Redesigning a minibinder for a nucleotidyltransferase domain, one mutant at a time

The target is a nucleotidyltransferase domain-containing protein from Eubacteriales.

Target sequence: MKTRTRLENGDVAGFVSTIKEVLSSFPSIAFAYLYGSALESLVVGDVDIAVYFEAAVPPEGQIDMTLSLSANLSAKLGLEVDVRTLNQSPVGYRFEVTGGELLFSRDEHLRSEFVERTWQEYFDFKPQMEQNLRDLLAP
Starting binder sequence: SEEEIKRLQAKLMLLEAILYGVDDLIIAVKFFMKEHPDDDEEGERADKLLEQLSKAEKEIKREMKEIVREIKEIKEEEQ

Predicted structure:
């Protein structure tokens, strides 16, 4: 349920626009998504962002950049912003993220292939995942 | 020193891997509960698992932020 029920349209557009501008200024980021509770509640205070890096960026650089971006965007917006990497993320996480709102993409062929593979892998794995969860949750 | 920074970066990478596993499980449990709402006892156990996972997620994120701060301090002292 939304407290203050809804942010003004300008407020939502404003922080999304700022995030797009900041992230798209880094050529090493191929595409990015907004996902999670921010899509459902504009007053939650948590903003979840996922970015896909160009292949040339090594894992150490990816984590350094996402932590730096998280801090910078949080300070700039006065919100809790969490930026995460898509490149080596698990299929469940990728499925959640790619069902969110696309913020920008500079390589649509790469993004389209990533989404198709992610969703194919997720639905192939889903029956096993459900059985694993029933086993874990069993008394 | 460069050795200490490398050690801290290795710890960051390990924590990020753990964080992904925690987040993936959180997502999986949420989808499971959404699609199978009929079992109250199973739902209660899933809720408790989610609570534990969410606490772990927050703690891992806090530790990662502290490590980033430590790396920054070491770099500034060696300048």

Every structure and every verdict on binding below comes from computation, not from an experiment.

1. Q: Do D23L and R45N together compromise binding relative to the baseline, which is for now the starting design? D23, on the binder's helix 1, forms a salt bridge with the target's R84. R45, on helix 2, hydrogen-bonds to the backbone of the target's L137 and rests against L137 and P139.
A: No, the pair is a predicted improvement, and both mutations join the baseline. L23 gives up the salt bridge and now lies against the target's Y93, while N45 keeps the hydrogen bond to L137's backbone. A greasy side chain probably suits the aromatic Y93, but the two mutations were not separated, so neither can claim the gain.

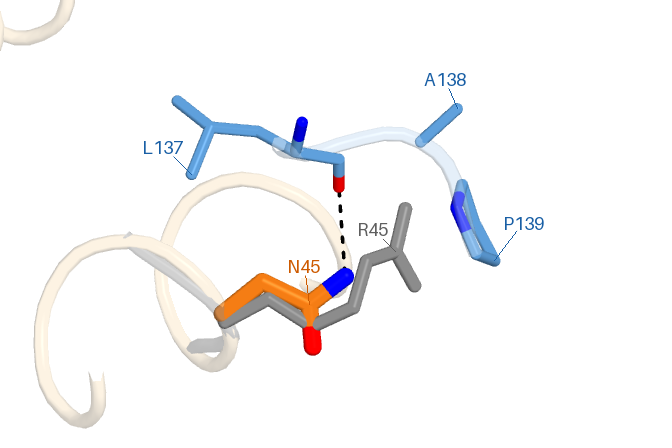
R45N on the binder, with the old side chain in gray, the new one in orange and the target's L137, A138 and P139 in blue. Only one of the repeated predictions is pictured each time, with dashes for its possible hydrogen bonds; the discussion ignores those that don't recur across predictions.

2. Q: Does the G43N mutant weaken or strengthen the association of the binder with the target? G43 is on helix 2 and has no steady contact with the target.
A: It does neither, by prediction, so G43 stays. N43 finds no steady contact either. The one change is nearby, where the binder's H36 picks up a hydrogen bond to the target's E130. A position that doesn't touch the target probably has little direct say in binding.

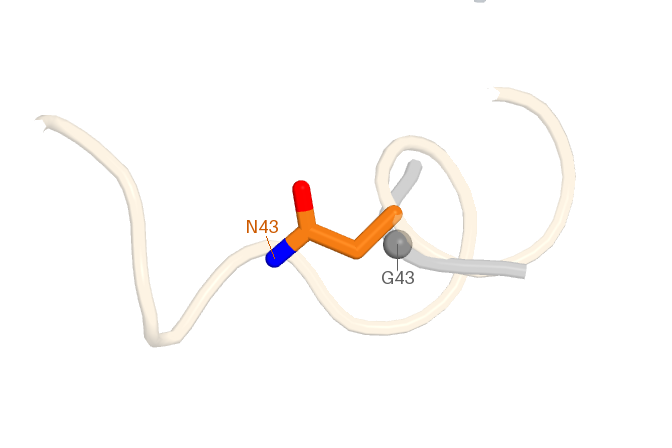
G43N on helix 2 of the binder, where no target residue is close enough to be drawn.

3. Q: Does E35D strengthen how the binder holds onto the target? E35, on helix 1, forms a salt bridge with the target's K126 and also sits near E130, which carries the same negative charge.
A: No, predicted binding stays roughly where it was, and E35 is kept. D35 has the same salt bridge and the same uneasy neighbor. The likely reason is that the charge is unchanged, and the shorter side chain still reaches K126.

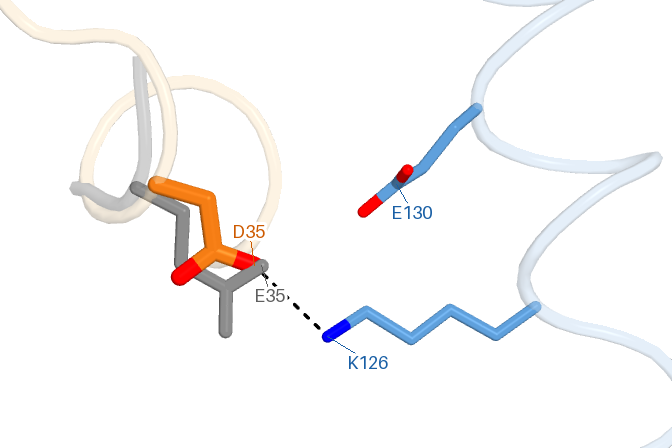
E35D on the binder, facing the target's K126 and E130.

4. Q: Do L23F, F31Y and E42D together compromise binding relative to the baseline? L23 lies against the target's Y93 and F31 against F95, both from helix 1. E42, on helix 2, makes only light contact with R134 and L137.
A: Yes, the trio is predicted to compromise it, and none of the three is carried forward. F23 still meets Y93, and Y31 keeps F95 while adding a hydrogen bond to E96. D42 lightly touches L137, A138 and P139 but no longer R134, and the binder's H36 loses its hydrogen bond to R134. Weaker contact with the positively charged R134 may be part of the cost, though the mutant can't show which mutation is to blame.

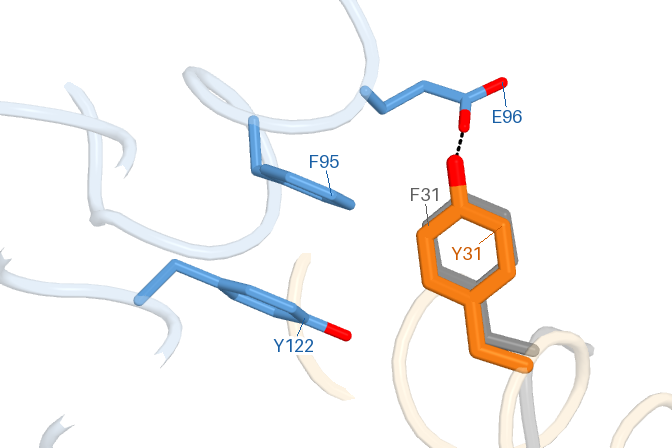
F31Y on the binder, shown with the target's F95, E96 and Y122.

5. Q: Does the V29A mutant weaken or strengthen the association of the binder with the target? V29, on helix 1, makes slight contact with the target's L133.
A: It weakens it, according to the model, so V29 stays. A29 has the same slight contact, so the contacts alone don't account for the drop. One plausible reading is that alanine, being smaller, offers less greasy surface beside L133.

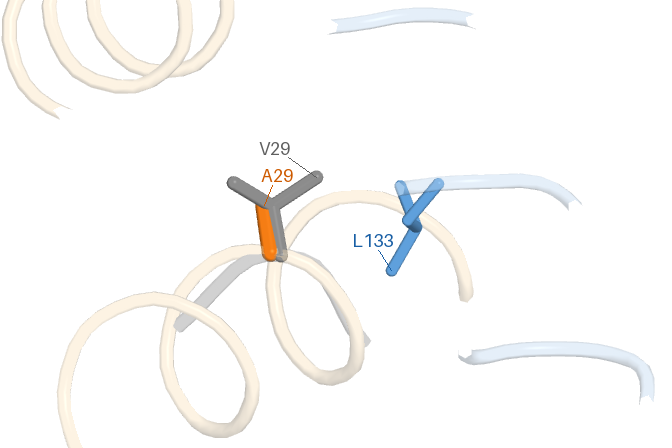
V29A on the binder, next to the target's L133.

6. Q: Do E16L, L19H and N45L together strengthen how the binder holds onto the target? On helix 1, E16 sits against the target's I63 and L19 against R84. On helix 2, N45 hydrogen-bonds to the backbone of L137 and also rests against that residue.
A: No, predicted binding gets much weaker, and all three mutations are dropped. The model doesn't settle on a reliable placement for this mutant, so its new contacts can't be read. N45L does remove a side chain that could hydrogen-bond to L137's backbone, which may hurt, but the fault can't be pinned on any one of the three.

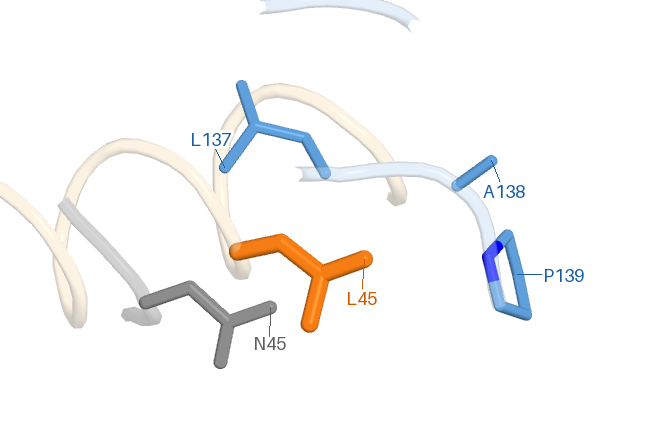
N45L on the binder, shown with the target's L137, A138 and P139.

7. Q: Does F32L compromise binding relative to the baseline? F32, on helix 1, nestles among the target's E130, L133, R134 and L137.
A: Yes, it is predicted to compromise it, and F32 is kept. L32 still meets E130, L133 and R134 but loses L137. The binder's V29 and L49 gain contacts with L133 and L137, which evidently doesn't make up the difference. Leucine is smaller than phenylalanine and has no aromatic ring, so it probably fills this spot less well.

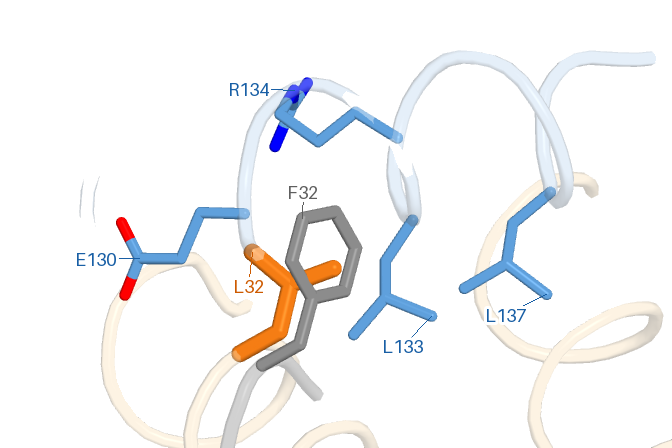
F32L on the binder, among the target's E130, L133, R134 and L137.

8. Q: Does the H36N mutant weaken or strengthen the association of the binder with the target? H36 is in the loop between the helices and hydrogen-bonds to the target's R134.
A: It does neither, as far as the prediction can tell, and H36 stays. N36 also hydrogen-bonds to R134. Both side chains are polar, and keeping that one bond is probably what matters here.

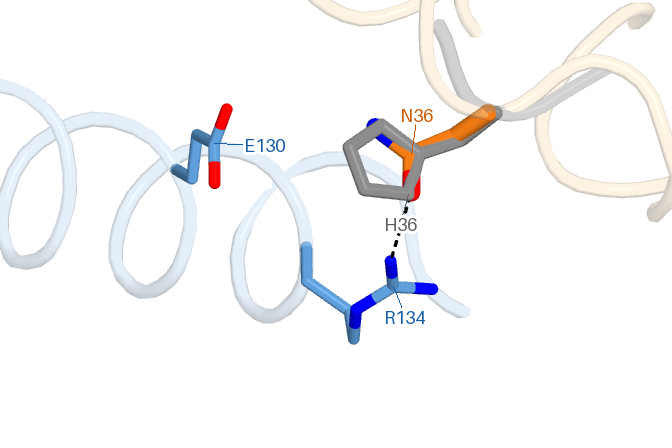
H36N in the binder's loop, near the target's E130 and R134.

9. Q: Does Q9R strengthen how the binder holds onto the target? Q9 is near the start of helix 1 and only grazes the target's E60.
A: Yes, it is predicted to strengthen binding, and R9 joins the baseline. The new side chain forms a salt bridge with the target's D64. This is a single mutation, so the gain belongs to it, and the likely reason is a positive charge placed beside acidic residues.

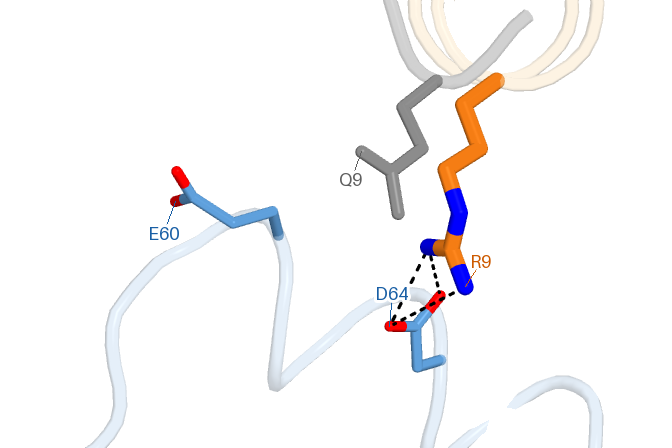
Q9R on the binder, near the target's E60 and D64.

10. Q: Do E16L and K65R together compromise binding relative to the baseline? E16, on helix 1, sits against the target's I63. K65, on helix 2, forms a salt bridge with E80.
A: Yes, the pair is predicted to compromise it, and neither mutation is kept. Yet L16 still meets I63, and R65 holds the salt bridge while lying closer along E80. The contacts don't explain the loss, and the mutant doesn't say which mutation causes it.

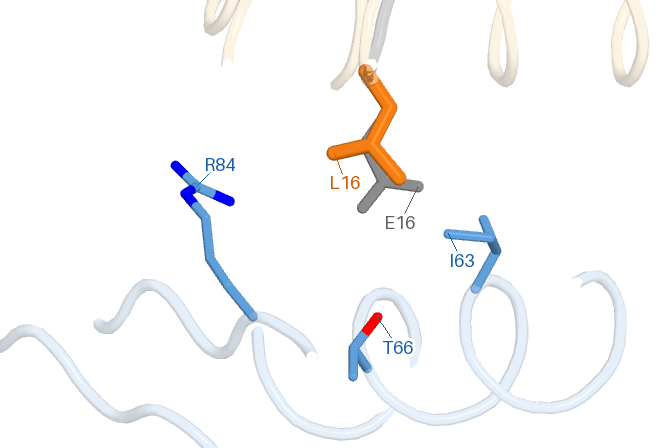
E16L on the binder, shown with the target's I63, T66 and R84.

11. Q: Does the R9K mutant weaken or strengthen the association of the binder with the target? R9, the recent arrival on helix 1, holds a salt bridge with the target's D64.
A: It weakens it, by prediction, so R9 stays. That is a surprise on paper, because K9 keeps the positive charge and is modelled with salt bridges to both E60 and D64. The contacts offer no explanation.

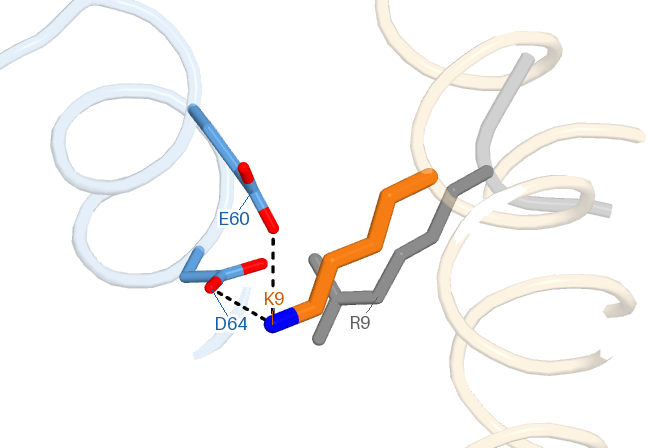
R9K on the binder, near the target's E60 and D64.

12. Q: Does E41H strengthen how the binder holds onto the target? E41, at the start of helix 2, rests against the target's P139.
A: No, predicted binding stays roughly where it was, and E41 is kept. H41 rests against P139 just the same. Proline's side chain has no charge to answer, so losing the glutamate's charge probably costs little.

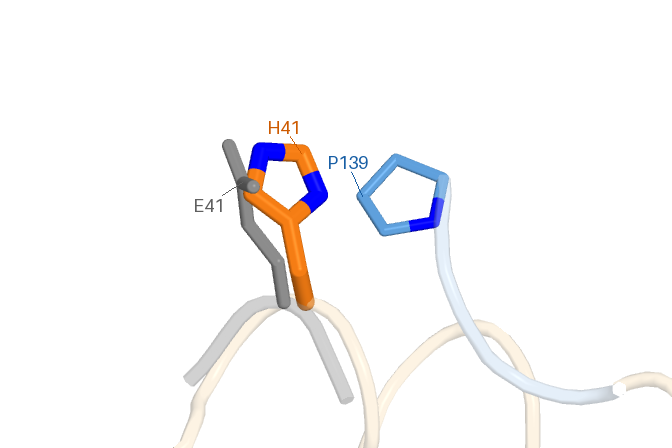
E41H on the binder, beside the target's P139.

13. Q: Does V68H compromise binding relative to the baseline? V68, toward the end of helix 2, lies against the target's L67.
A: No, it's a predicted improvement, and H68 joins the baseline. The histidine still covers L67 and adds a hydrogen bond to the target's S68, while the binder's Y20 loses its contact with R84. The likely benefit is a side chain that can serve a greasy residue and a polar one at once.

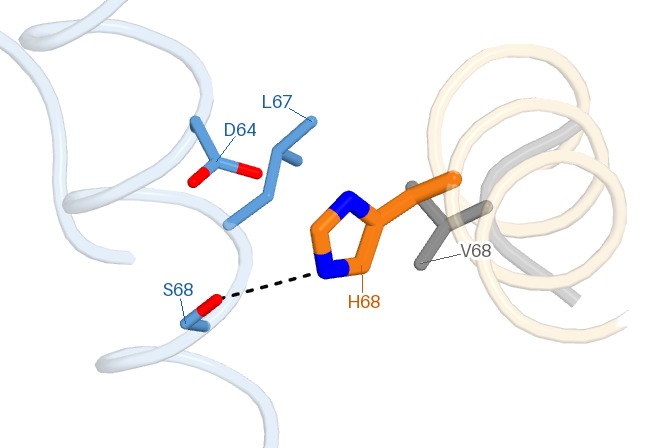
V68H on the binder, near the target's D64, L67 and S68.

14. Q: Does the E35D mutant, tried again on the updated baseline, weaken or strengthen the association of the binder with the target? E35 still pairs with the target's K126 and still sits near E130.
A: It does neither, the model suggests, and E35 stays. D35 again keeps the salt bridge to K126 and the nearby like charge. As before, the unchanged negative charge is the probable reason.

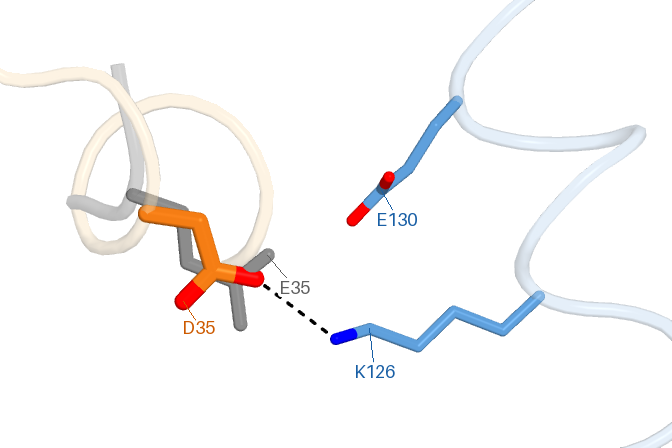
E35D on the updated binder, facing the target's K126 and E130.

15. Q: Does D24E strengthen how the binder holds onto the target? D24, on helix 1, hydrogen-bonds to the backbone of the target's G92 and Y93 and lies against P90 and G92.
A: No, predicted binding stays roughly where it was, and D24 is kept. E24 reproduces all of those contacts, although the binder's E42 loses a salt bridge with R134. Both residues carry the same acidic group, which probably explains why they are interchangeable here.

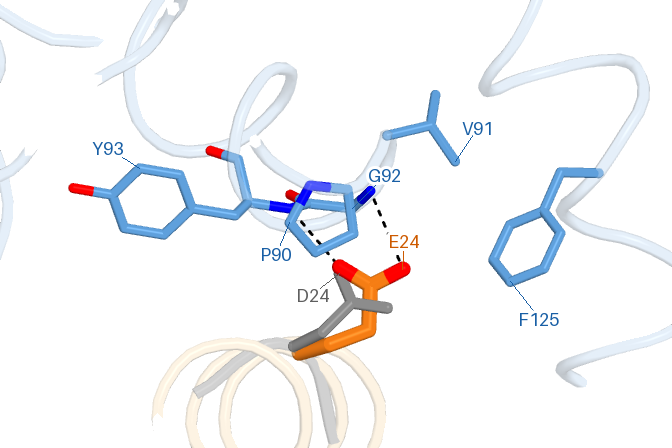
D24E on the binder, shown with the target's P90, V91, G92, Y93 and F125.

16. Q: Do R9K, Y20F and I27A together compromise binding relative to the baseline? All three are on helix 1. In this baseline R9 has no steady contact. Y20 hydrogen-bonds to the backbone of the target's T85 and lies against S89, P90 and Y93. I27 touches G92, Y93 and E96.
A: No, the trio is a predicted improvement, and all three mutations join the baseline. K9 only grazes E60. F20 gives up the hydrogen bond but keeps S89, P90 and Y93, and A27 keeps only E96. Elsewhere, the binder's E16 and K30 gain salt bridges with R84 and E96, L23 reaches R84, and H68 loses its bond to S68. The new salt bridges may outweigh the losses, but no single mutation can be credited.

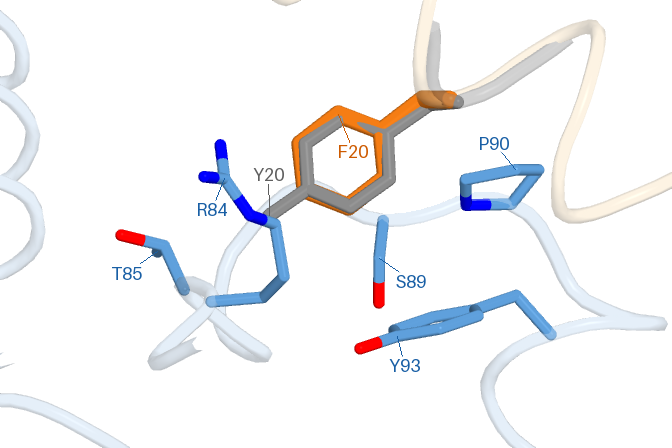
Y20F on the binder, shown with the target's R84, T85, S89, P90 and Y93.

17. Q: Do K30N, F32I and M64Y together weaken or strengthen the association of the binder with the target? On helix 1, K30 forms a salt bridge with the target's E96, and F32 touches E130, L133, R134 and L137. On helix 2, M64 lightly touches L67 and R84.
A: They weaken it by a wide margin, the model predicts, and none is carried forward. N30 has no steady contact, I32 loses L137, and Y64 touches only R84. The binder's L12 and E16 also lose I63, while K9 gains a salt bridge with D64. Losing both K30's charge and F32's aromatic ring probably hurts, though the shares can't be separated.

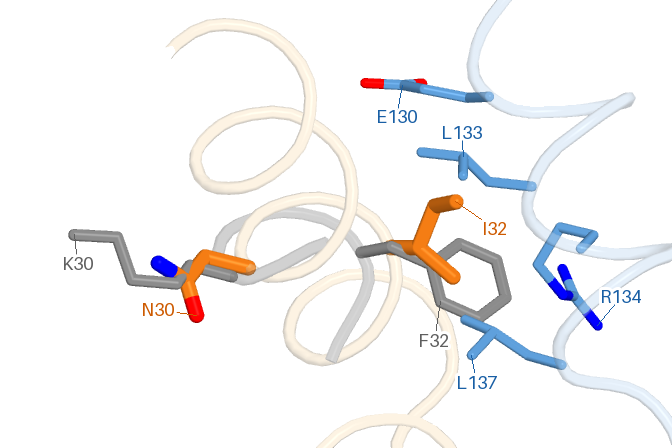
F32I and K30N, with the old binder laid onto the new pose, near the target's E130, L133, R134 and L137.

The best design overall is therefore the baseline left by the R9K, Y20F and I27A mutant, and it is predicted to bind far better than the starting design. It differs from the start by Q9K, Y20F, D23L, I27A, R45N and V68H.

Final binder sequence: SEEEIKRLKAKLMLLEAILFGVLDLIAAVKFFMKEHPDDDEEGENADKLLEQLSKAEKEIKREMKEIHREIKEIKEEEQ

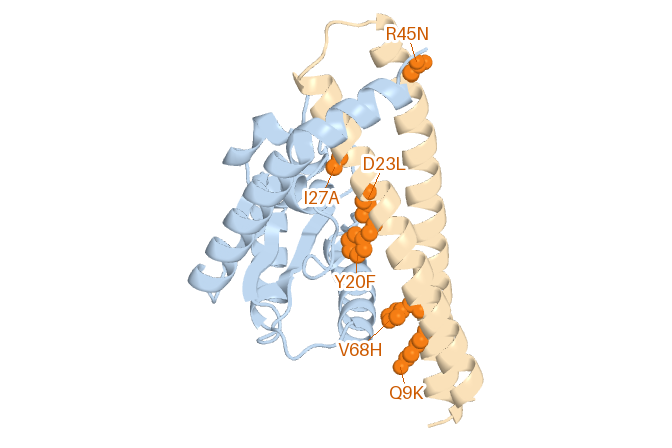
The whole final complex, with the target in pale blue, the binder in pale orange and the side chains that differ from the start as orange spheres.

What does this target want from a binder? The predictions favor a large aromatic at position 32, against the target's L133 and L137. Leucine alone weakened binding there, and isoleucine was part of a much weaker mutant. They also favor valine over alanine at 29. An aromatic at 20 and a leucine at 23 suit the surface around P90 and Y93, though both arrived alongside other mutations.

Charge should answer charge. Position 35 wants an acid facing K126, and aspartate or glutamate will do. Position 24 likewise accepts either acid, bonding to the backbone of G92 and Y93. Lysines at 30, 61 and 65 face the acidic E96, D82 and E80. Position 9 favors a positive charge over glutamine, but arginine versus lysine is unsettled: lysine lost on its own, then came in with a winning trio.

At 68, histidine is favored over valine. At 45, asparagine serves L137's backbone well, though it was never tested alone. Positions 36, 41 and 43 tolerated the changes tried.

The predictions advise against shrinking F32 or V29. They also urge caution with leucine at 16, which appeared only in weaker mutants, but never by itself.